Design review of an antibody Fv against a YCII-related protein

The target is a YCII-related domain-containing protein from Actinomycetota, or possibly one domain of it: MLSQSGPEWRPRKPLEEQTGWDEHAVFMDGLVEEGFILLGGPIPGRRVVHVVHAGSEEDVRATFARDPWSGTHLVVESIDPWTIRLDALGVLEARQRG

The starting Fv has heavy (H:) and light (L:) chains, each numbered sequentially: VH: QVQLVQSGAEVKKPGSSVKVSCKASGGTSSLPSVSWVRQAPGQGLEWMGWIGVLRGTTNYAQKFQGRVIITADESSNTAYMELNSLKSEDTAVYYCAKIPSGFYSGDPNRSYRALDIWGQGTMVTVSS VL: DIVLTQTPLSLPVSLGDQASISCRSSQSLLQFNGDNSLHWYLQKPGQSPKLLIYKASYRASGVPDRFSGSGSGTDFTLKISRVEAEDLGVYFCSQSLRLPRVTFGAGTKLELK

Structure prediction before any mutation:
């Protein structure tokens, strides 16, 4: 989970009007293309949730630290392992076949 | 608009190696990933492999596993395809291609899944 | 690997004709979200492939409406309502069901009689 709370975040502006949006968006597209981010997006309260596939918490932190928005617009709040028991979209199956 | 610019044509002898470059320019300066596709004269398109630049993840077609090495230099927005142990049947035009950027900001249900941006191609001729 | 079979391999036409090209997949290309991961390209001599249709039926930017795609699952069709000189070249279908892996059909050469 991340928060939209960095010193350069402008809370009255939409996501696409924040500074450095284009660079951030390309970075996020890359993480989706590599299969690192499986699902992701904002939730209420200026927070963002991503479901990621990674080997460790250190890997997750190191990867998101490379975001152009890291520390300036987004702050990592928590990284929690979780077991997927319900997978109606076949997210885990797609990874195994790829 | 992002453009992919490839290195120039090469003539190689059997048993040698070739390394073709693909540089992204225009638009945002990043190249998050790229595929390599080849086409022998008068033949169809053949996907060779792909690299995700951020994490260095690679995926190779089984036919080329062990002979192809795809690398990238994130700082220069350049990817490379090296094909080793060249044979005459490796004579082809080699393309780099990518899925367009910006899917994160768009409607995820309407995102492309197609190679839309292609380099100009690099002719590699393998002859004795 | 997913095999794409195009028919015909050669399609001779006169300008103004309708043209129809078939692509059949060895596996369903239908995703859970209802999209088909099947695309169409045109390659003119000496040029890189150009995307015409993505996800079976959506026209890429700048592609004239005389091009249309249809089909779902395993059977797909590209139609050209009135062939123009700039439409001549080789048409490829392509699938991207499990990115980054991609496969292509063998191609269909659209040429003048």
């Amino acid at each position: 989970m991340l928060s939209q709370s960095g010193p350069e975040w402008r809370p009255r502006k939409p996501l696409e009007e924040q500074t450095g949006w284009d660079e951030h968006a390309v970075f996020m597209d890359g993480l989706v293309e590599e299969g690192f981010i499986l699902l992701g997006g904002p939730i209420p309260g200026r927070r963002v949730v991503h479901v990621v596939h990674a080997g460790s918490e250190e890997d997750v932190r190191a990867t998101f630290a490379r975001d152009p928005w890291s520390g300036t617009h987004l702050v990592v709040e928590s990284i929690d392992p979780w077991t997927i028991r319900l997978d109606a979209l076949g997210v885990l199956e797609a990874r195994q076949r790829g | 608009q992002v453009q992919l610019v490839q290195s120039g044509a090469e003539v190689k002898k059997p048993g040698s190696s070739v390394k073709v470059s693909c540089k992204a320019s225009g638009g945002t300066s990043s190249l998050p990933s790229v595929s390599w596709v080849r086409q022998a004269p008068g033949q169809g398109l053949e996907w060779m492999g792909w690299i995700g630049v951020l994490r260095g993840t690679t995926n190779y077609a089984q036919k080329f596993q062990g002979r192809v090495i795809i690398t990238a230099d994130e700082s220069s927005n350049t990817a490379y395809m090296e094909l080793n142990s060249l044979k005459s049947e490796d004579t082809a035009v080699y393309y780099c291609a990518k899925i367009p950027s910006g899917f994160y900001s768009g409607d995820p249900n309407r995102s492309y899944r197609a190679l839309d941006i292609w380099g100009q191609g690099t002719m590699v001729t393998v002859s004795s | 690997d997913i095999v794409l079979t195009q028919t015909p391999l050669s399609l001779p036409v006169s300008l103004g004709d309708q043209a129809s090209i078939s692509c059949r997949s060895s596996q369903s290309l239908l995703q859970f979200n209802g999209d088909n991961s099947l695309h169409w390209y045109l390659q003119k001599p000496g040029q890189s492939p150009k995307l015409l249709i993505y996800k079976a039926s959506y026209r890429a930017s700048g592609v004239p409406d005389r091009f249309s795609g249809s089909g779902s699952g395993t059977d797909f069709t590209l139609k050209i309502s009135r062939v123009e000189a700039e439409d001549l070249g080789v048409y490829f279908c392509s699938q991207s069901l499990r990115l980054p892996r991609v496969t292509f059909g063998a191609g269909t050469k659209l040429e003048l009689k």

All structures and binding effects described here are predicted by computation; none is measured.

The first candidate combines H:p.Thr57Ile, H:p.Ser101His and L:p.Phe32Leu. H:Thr57 packs against and hydrogen-bonds to target Glu34, H:Ser101 grazes target Val26 and Asp29, and L:Phe32 rests on target Leu89. Computed binding goes up, making this the incumbent. H:Ile57 and L:Leu32 keep the packing, while H:His101 settles against Val26. Glu34 trades its bonds to H:Thr57 for new ones to H:Val53 and H:Arg55, which releases target Asp59 and Thr63. This reorganization may help, but no single replacement can be credited.

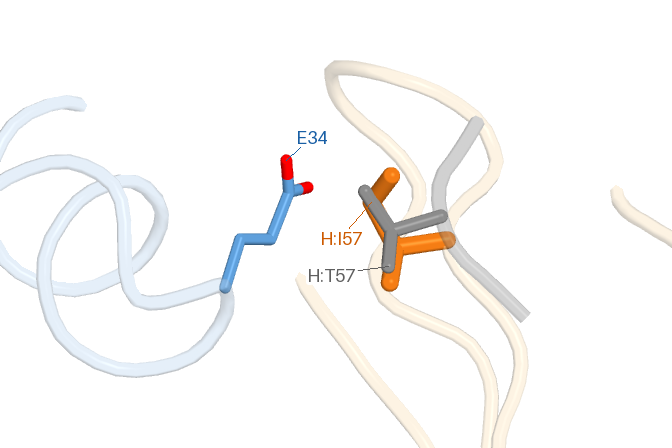
H:p.Thr57Ile beside target Glu34, with the old side chain gray, the new one orange and the target blue. The close-ups each come from a single predicted structure, whose polar contacts are dashed; some don't hold up in repeat predictions, and the text doesn't count them.

Next, H:p.Leu54Met changes a leucine that lies against target Phe27, Gly30 and Leu31 and makes backbone hydrogen bonds to target Glu34 and Arg66. The candidate scores level with the incumbent, which stays. Methionine keeps those contacts and adds packing on Glu34 as H:Ile57 loses it, possibly an even trade.

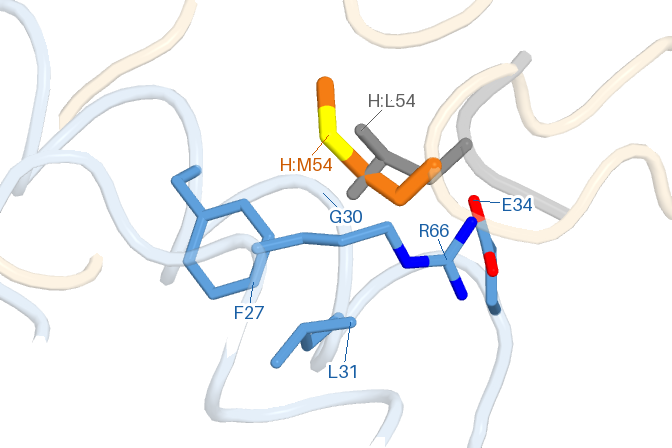
H:p.Leu54Met among target Phe27, Gly30, Leu31, Glu34 and Arg66.

Candidate three carries H:p.Pro32Tyr, H:p.Ser33Gly, H:p.Trp50Phe and H:p.Ser105Asp. On the target, H:Pro32 contacts Val26, H:Ser33 hydrogen-bonds to Glu33, H:Trp50 covers Glu33 and Glu34, and H:Ser105 skims Glu16 and Trp21. The modelled interaction gets weaker. H:Tyr32 adds target Phe27, but H:Gly33 loses the hydrogen bond, H:Phe50 reaches only Glu33, and H:Asp105 has no lasting contact. H:Arg55 and H:Ile57 also lose some hold on Glu34, so a looser grip on these glutamates is a plausible cause.

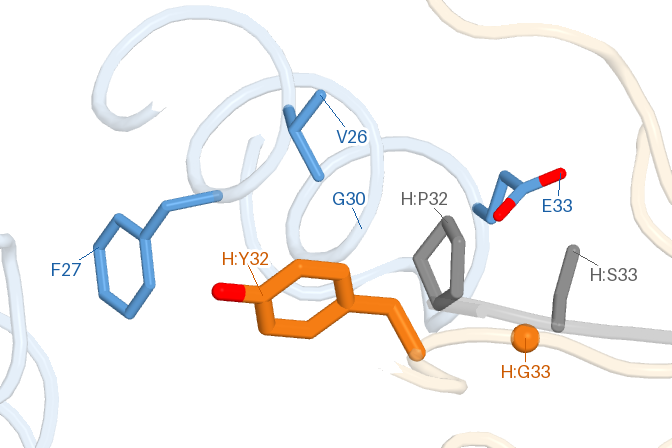
H:p.Pro32Tyr and H:p.Ser33Gly with target Val26, Phe27, Gly30 and Glu33.

The fourth candidate brings H:p.Leu54Phe, H:p.Ile99Trp, H:p.His101Ser and L:p.Arg98Gln. H:Leu54 occupies the target's Phe27, Gly30 and Leu31 patch, H:Ile99 touches target Glu33, H:His101 touches target Val26, and L:Arg98 sits near the like-charged target Arg97. Computed binding holds steady, and the incumbent remains. H:Phe54 exchanges Leu31 for Val26, H:Trp99 adds a hydrogen bond to Glu33, H:Ser101 shifts to target Asp29, and H:Phe103 leaves Glu33. L:Gln98 hardly meets Arg97. Gains and losses may cancel.

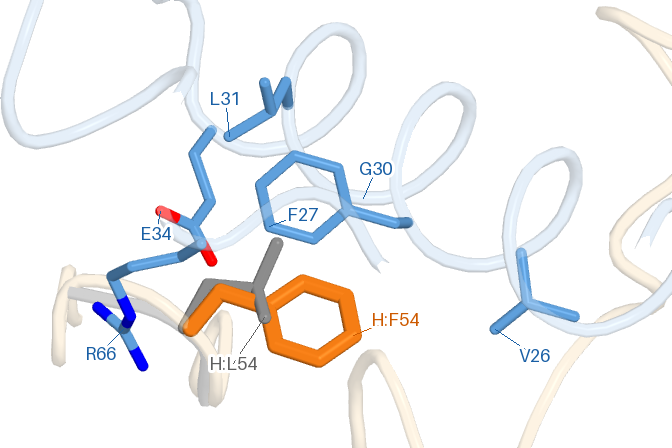
H:p.Leu54Phe with target Val26, Phe27, Gly30 and Leu31.

In candidate five, H:p.Ser30Ile replaces a CDR-H1 serine that only brushes target Val26. It is expected to be a stronger binder and becomes the incumbent. Isoleucine packs against Val26, while H:Trp50 and H:His101 gain hydrogen bonds to target Glu33 and H:Phe103 loses its packing there. A larger nonpolar side chain probably covers the valine better than serine can.

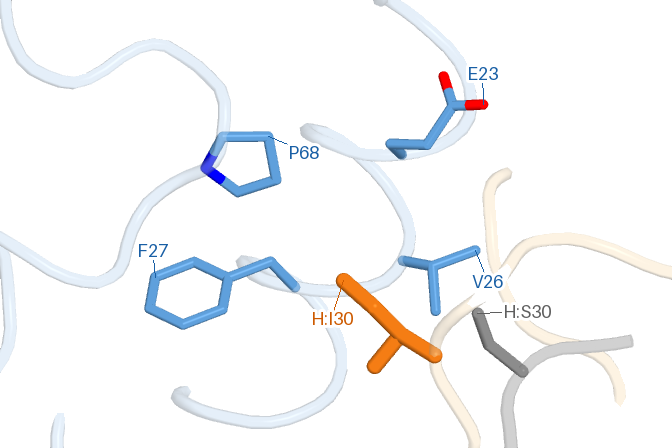
H:p.Ser30Ile near target Glu23, Val26, Phe27 and Pro68.

Candidate six joins H:p.Ser33Asn, H:p.Leu54Met and H:p.Tyr104His. H:Ser33 bonds to target Glu33, and H:Leu54 covers the patch around target Gly30. H:Tyr104, in CDR-H3, lies across target Trp21, His24, Ala25 and Met28, bonding to His24 and, by a backbone hydrogen bond, to target Asp29. The modelled interaction is essentially unchanged, so nothing carries forward. H:Asn33 switches to target Glu34 and the Gly30 backbone, and H:Met54 packs more widely, but H:His104 keeps only Trp21 and Ala25. The smaller ring's losses may offset the gains.

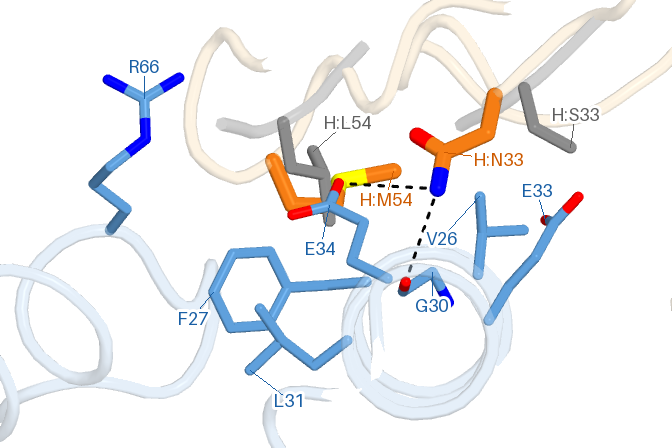
H:p.Leu54Met and H:p.Ser33Asn with target Phe27, Gly30, Glu33 and Glu34.

The seventh candidate applies H:p.Leu54Met alone, where leucine still contacts target Phe27, Gly30 and Leu31. Computed binding barely moves, and the incumbent stands. Methionine reproduces leucine's contacts, and H:Arg55 adds packing on target Thr63. The two similarly sized nonpolar side chains appear interchangeable.

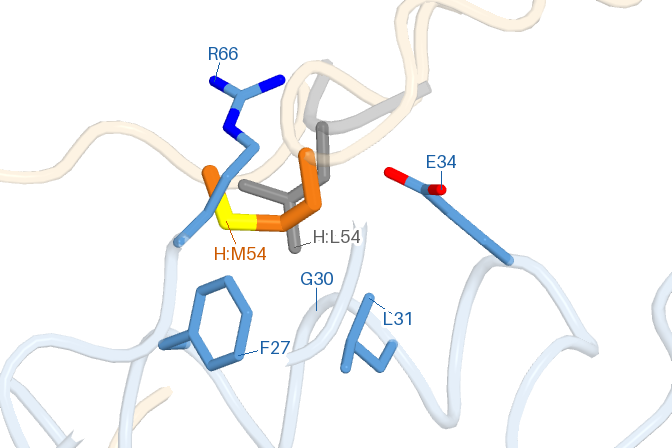
H:p.Leu54Met against target Phe27, Gly30 and Leu31.

Candidate eight has only H:p.Ser33Asn, at the serine bonded to target Glu33. It scores below the incumbent. Asparagine keeps that bond and adds one to the backbone of target Gly30, yet H:Pro32 leaves target Val26, and H:Trp50 and H:His101 lose their Glu33 bonds. The larger side chain seems to gain locally at its neighbors' expense.

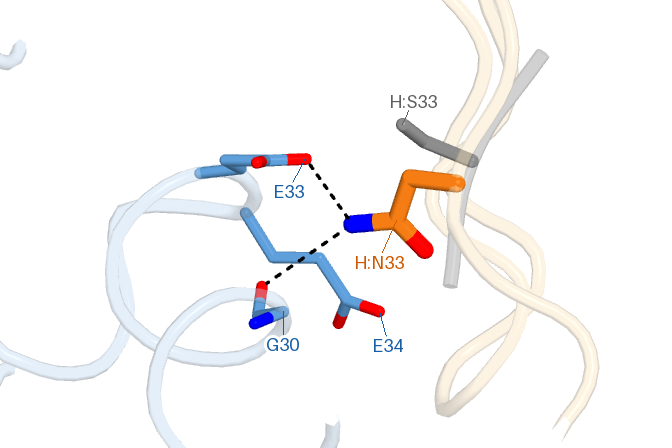
H:p.Ser33Asn beside target Gly30, Glu33 and Glu34.

H:p.Ser33Gly, H:p.Gly52Ser, H:p.Gly102Ala and L:p.Leu99Arg make up candidate nine. H:Ser33 bonds to target Glu33, H:Gly52 grazes target Glu34, H:Gly102 makes a backbone hydrogen bond to target Asp29, and L:Leu99 has no consistent contact. Computed binding goes down sharply. The complex cannot be placed reliably, so new contacts are unknown. Either original glycine may allow a close approach or backbone shape that larger residues prevent, but no replacement is isolated.

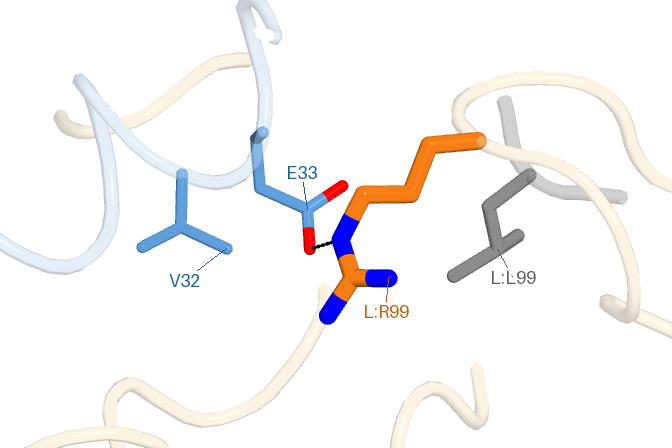
L:p.Leu99Arg with target Val32 and Glu33.

The tenth candidate, H:p.Val53Asn, alters a CDR-H2 residue with a backbone hydrogen bond to target Glu34. It is expected to be a much weaker binder. That bond survives, but H:Pro32 loses target Val26, and H:Trp50 and H:His101 lose their bonds to target Glu33. The same losses accompany a smaller drop in candidate eight, so contacts do not fully explain this one. Valine may support the surrounding loops in a way polar asparagine cannot.

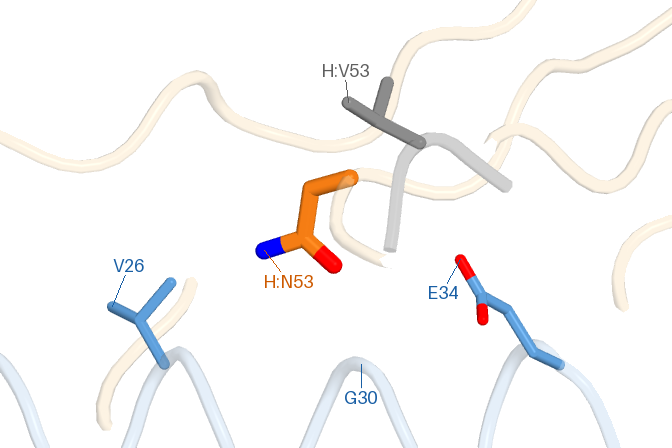
H:p.Val53Asn near target Val26, Gly30 and Glu34.

Candidate eleven combines H:p.Leu54Ile, H:p.His101Ser, H:p.Phe103Leu and L:p.Leu99Ser. On the target, H:Leu54 covers the Gly30 patch, H:His101 touches Val26 and bonds to Glu33, and H:Phe103 has a backbone bond to Asp29; L:Leu99 lacks a regular partner. It scores alongside the incumbent and is not kept. H:Ile54 and H:Leu103 preserve the earlier contacts, H:Ser101 makes only glancing ones, L:Ser99 remains unengaged, and H:Thr28 leaves Val26. The preserved packing and backbone bonds may explain the tolerance.

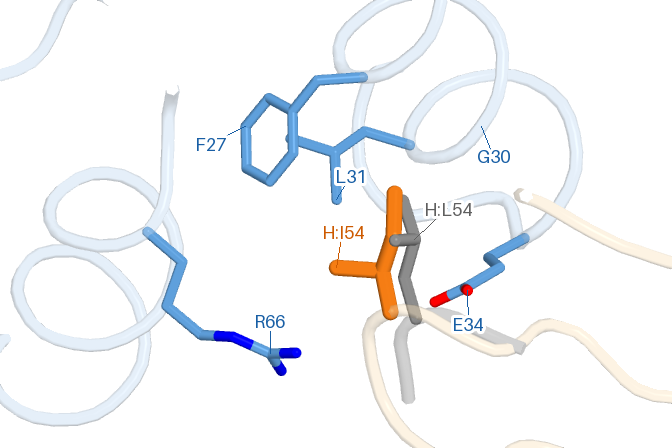
H:p.Leu54Ile among target Phe27, Gly30, Leu31, Glu34 and Arg66.

In candidate twelve, the replacements are H:p.Pro32Arg, H:p.Arg55Ser and H:p.Tyr104Phe. H:Pro32 touches target Val26, H:Arg55 forms a salt bridge with target Glu34 and leans on target Phe36, and H:Tyr104 covers the target's Trp21 patch, bonding to His24 and Asp29. The modelled interaction gets far weaker, leaving no trustworthy arrangement to inspect. Serine cannot form the salt bridge, phenylalanine lacks tyrosine's hydroxyl, and removing proline may loosen CDR-H1; any of these could contribute.

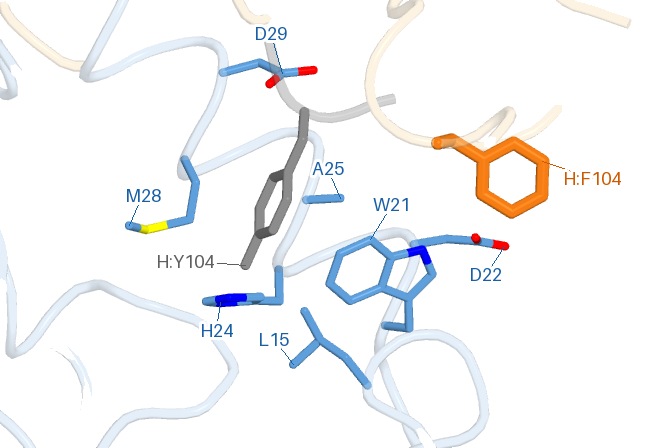
H:p.Tyr104Phe, laid onto the incumbent's pose, with target Trp21, His24, Ala25, Met28 and Asp29.

Candidate thirteen carries H:p.Thr28Ser, H:p.Ile30Glu, H:p.Phe103Tyr and H:p.Tyr104Trp. H:Thr28 contacts target Asp22 and shares target Val26 with H:Ile30. Both aromatic residues make backbone bonds to target Asp29, and H:Tyr104 also covers the Trp21 patch of the target. Computed binding goes down. H:Ser28 and H:Glu30 scarcely reach Val26, and neither new aromatic residue holds a stable contact. Glutamate probably suits this acidic helix poorly, and the larger side chains may displace CDR-H3, though the effects cannot be separated.

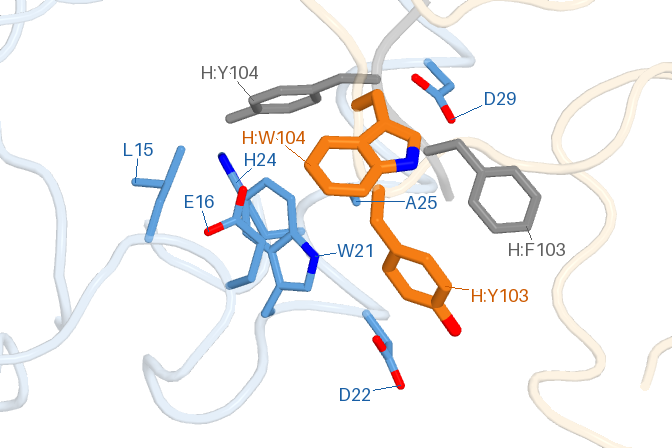
H:p.Tyr104Trp and H:p.Phe103Tyr with target Trp21, His24, Ala25 and Asp29.

The fourteenth candidate has H:p.Gly52Arg, H:p.Val53Pro and H:p.Phe103Leu. H:Gly52 skims target Glu34, while H:Val53 and H:Phe103 make backbone bonds to target Glu34 and Asp29, respectively. It scores far below the incumbent, and its placement is too uncertain to assign contacts. Since candidate eleven tolerates H:Leu103, suspicion falls on CDR-H2, where arginine adds bulk and proline removes a backbone hydrogen-bond donor.

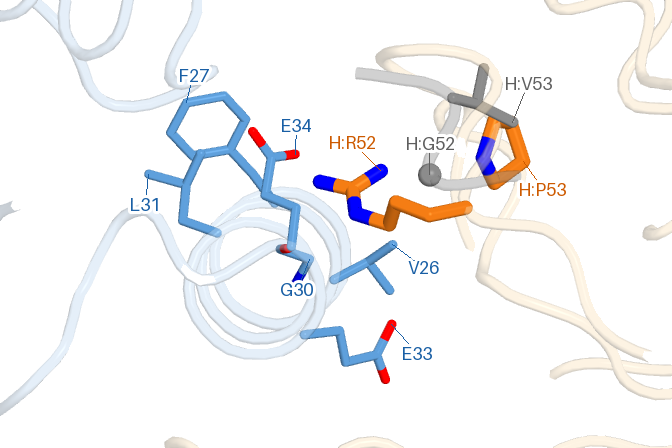
H:p.Gly52Arg and H:p.Val53Pro with target Gly30, Leu31, Glu33 and Glu34.

Candidate fifteen combines H:p.Ser33Asn, H:p.Leu54Met, H:p.Tyr104His and L:p.Leu99Ser. On the target, H:Ser33 bonds to Glu33, H:Leu54 covers the Gly30 patch and H:Tyr104 the Trp21 patch, while L:Leu99 makes no lasting contact. The modelled interaction gets stronger, and all four replacements are kept. H:Asn33 bonds to target Glu33, Glu34 and the Gly30 backbone, and H:Met54 adds packing on Glu34. H:His104 gives up target His24 and Met28 but gains a side-chain bond to target Asp29. Only L:p.Leu99Ser distinguishes this from candidate six, so it appears to help in this combination, although candidate eleven contains it without net gain. L:Ser99 still has no steady target partner, suggesting an indirect effect on loop positioning.

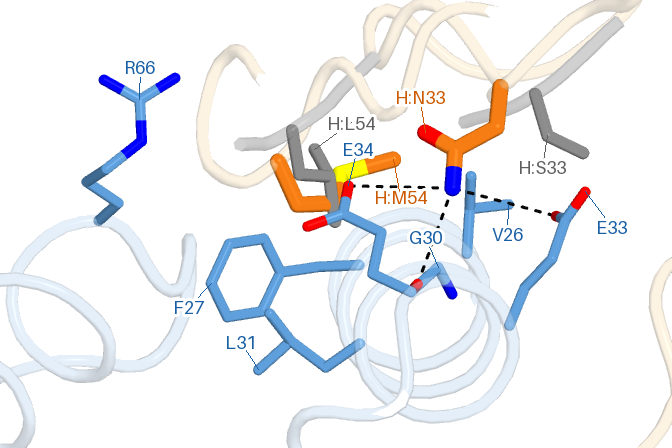
H:p.Leu54Met and H:p.Ser33Asn among target Phe27, Gly30, Leu31, Glu33 and Glu34.

Candidate fifteen is the best overall and is expected to be a much stronger binder than the start, with moderate confidence in its predicted interface. It carries H:p.Ser30Ile, H:p.Ser33Asn, H:p.Leu54Met, H:p.Thr57Ile, H:p.Ser101His, H:p.Tyr104His, L:p.Phe32Leu and L:p.Leu99Ser.

Its sequence is: VH: QVQLVQSGAEVKKPGSSVKVSCKASGGTSILPNVSWVRQAPGQGLEWMGWIGVMRGITNYAQKFQGRVIITADESSNTAYMELNSLKSEDTAVYYCAKIPHGFHSGDPNRSYRALDIWGQGTMVTVSS VL: DIVLTQTPLSLPVSLGDQASISCRSSQSLLQLNGDNSLHWYLQKPGQSPKLLIYKASYRASGVPDRFSGSGSGTDFTLKISRVEAEDLGVYFCSQSLRSPRVTFGAGTKLELK

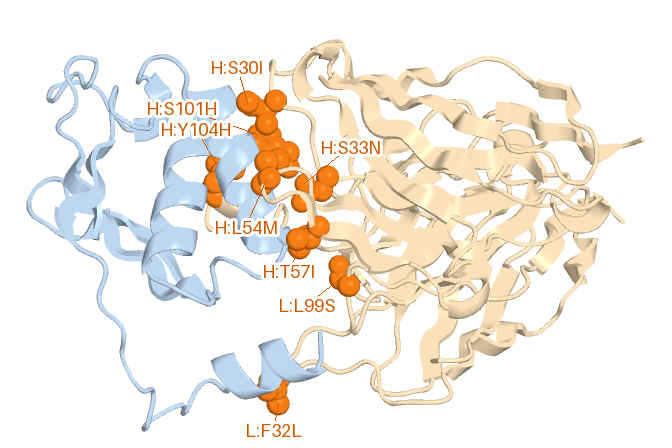
The final complex, with the target pale blue, the binder pale orange and side chains that differ from the start as orange spheres.

The predictions favor a binder whose heavy chain follows the target's helical stretch from Trp21 to Glu34, covering its nonpolar patches and donating hydrogen bonds to its acids. Target Val26 suits a nonpolar partner such as H:Ile30. The target's Phe27, Gly30 and Leu31 patch takes leucine or methionine at H:54, and isoleucine or phenylalanine in the combinations tried. Target Glu33 and Glu34 are held by H:Asn33, H:Trp50, positively charged H:Arg55 and the CDR-H2 backbone, while target Asp29 engages the CDR-H3 backbone, H:His101 and H:His104. H:Asn33 is favored together with H:Met54, H:His104 and L:Ser99, and disfavored alone.

The predictions also favor keeping nonpolar H:Val53 over asparagine. With less certainty, because the replacements come in groups, they argue against enlarging H:Gly52 or H:Gly102, replacing H:Pro32, H:Trp50 or H:Arg55, or placing glycine at H:33, an acid at H:30 or tryptophan at H:104.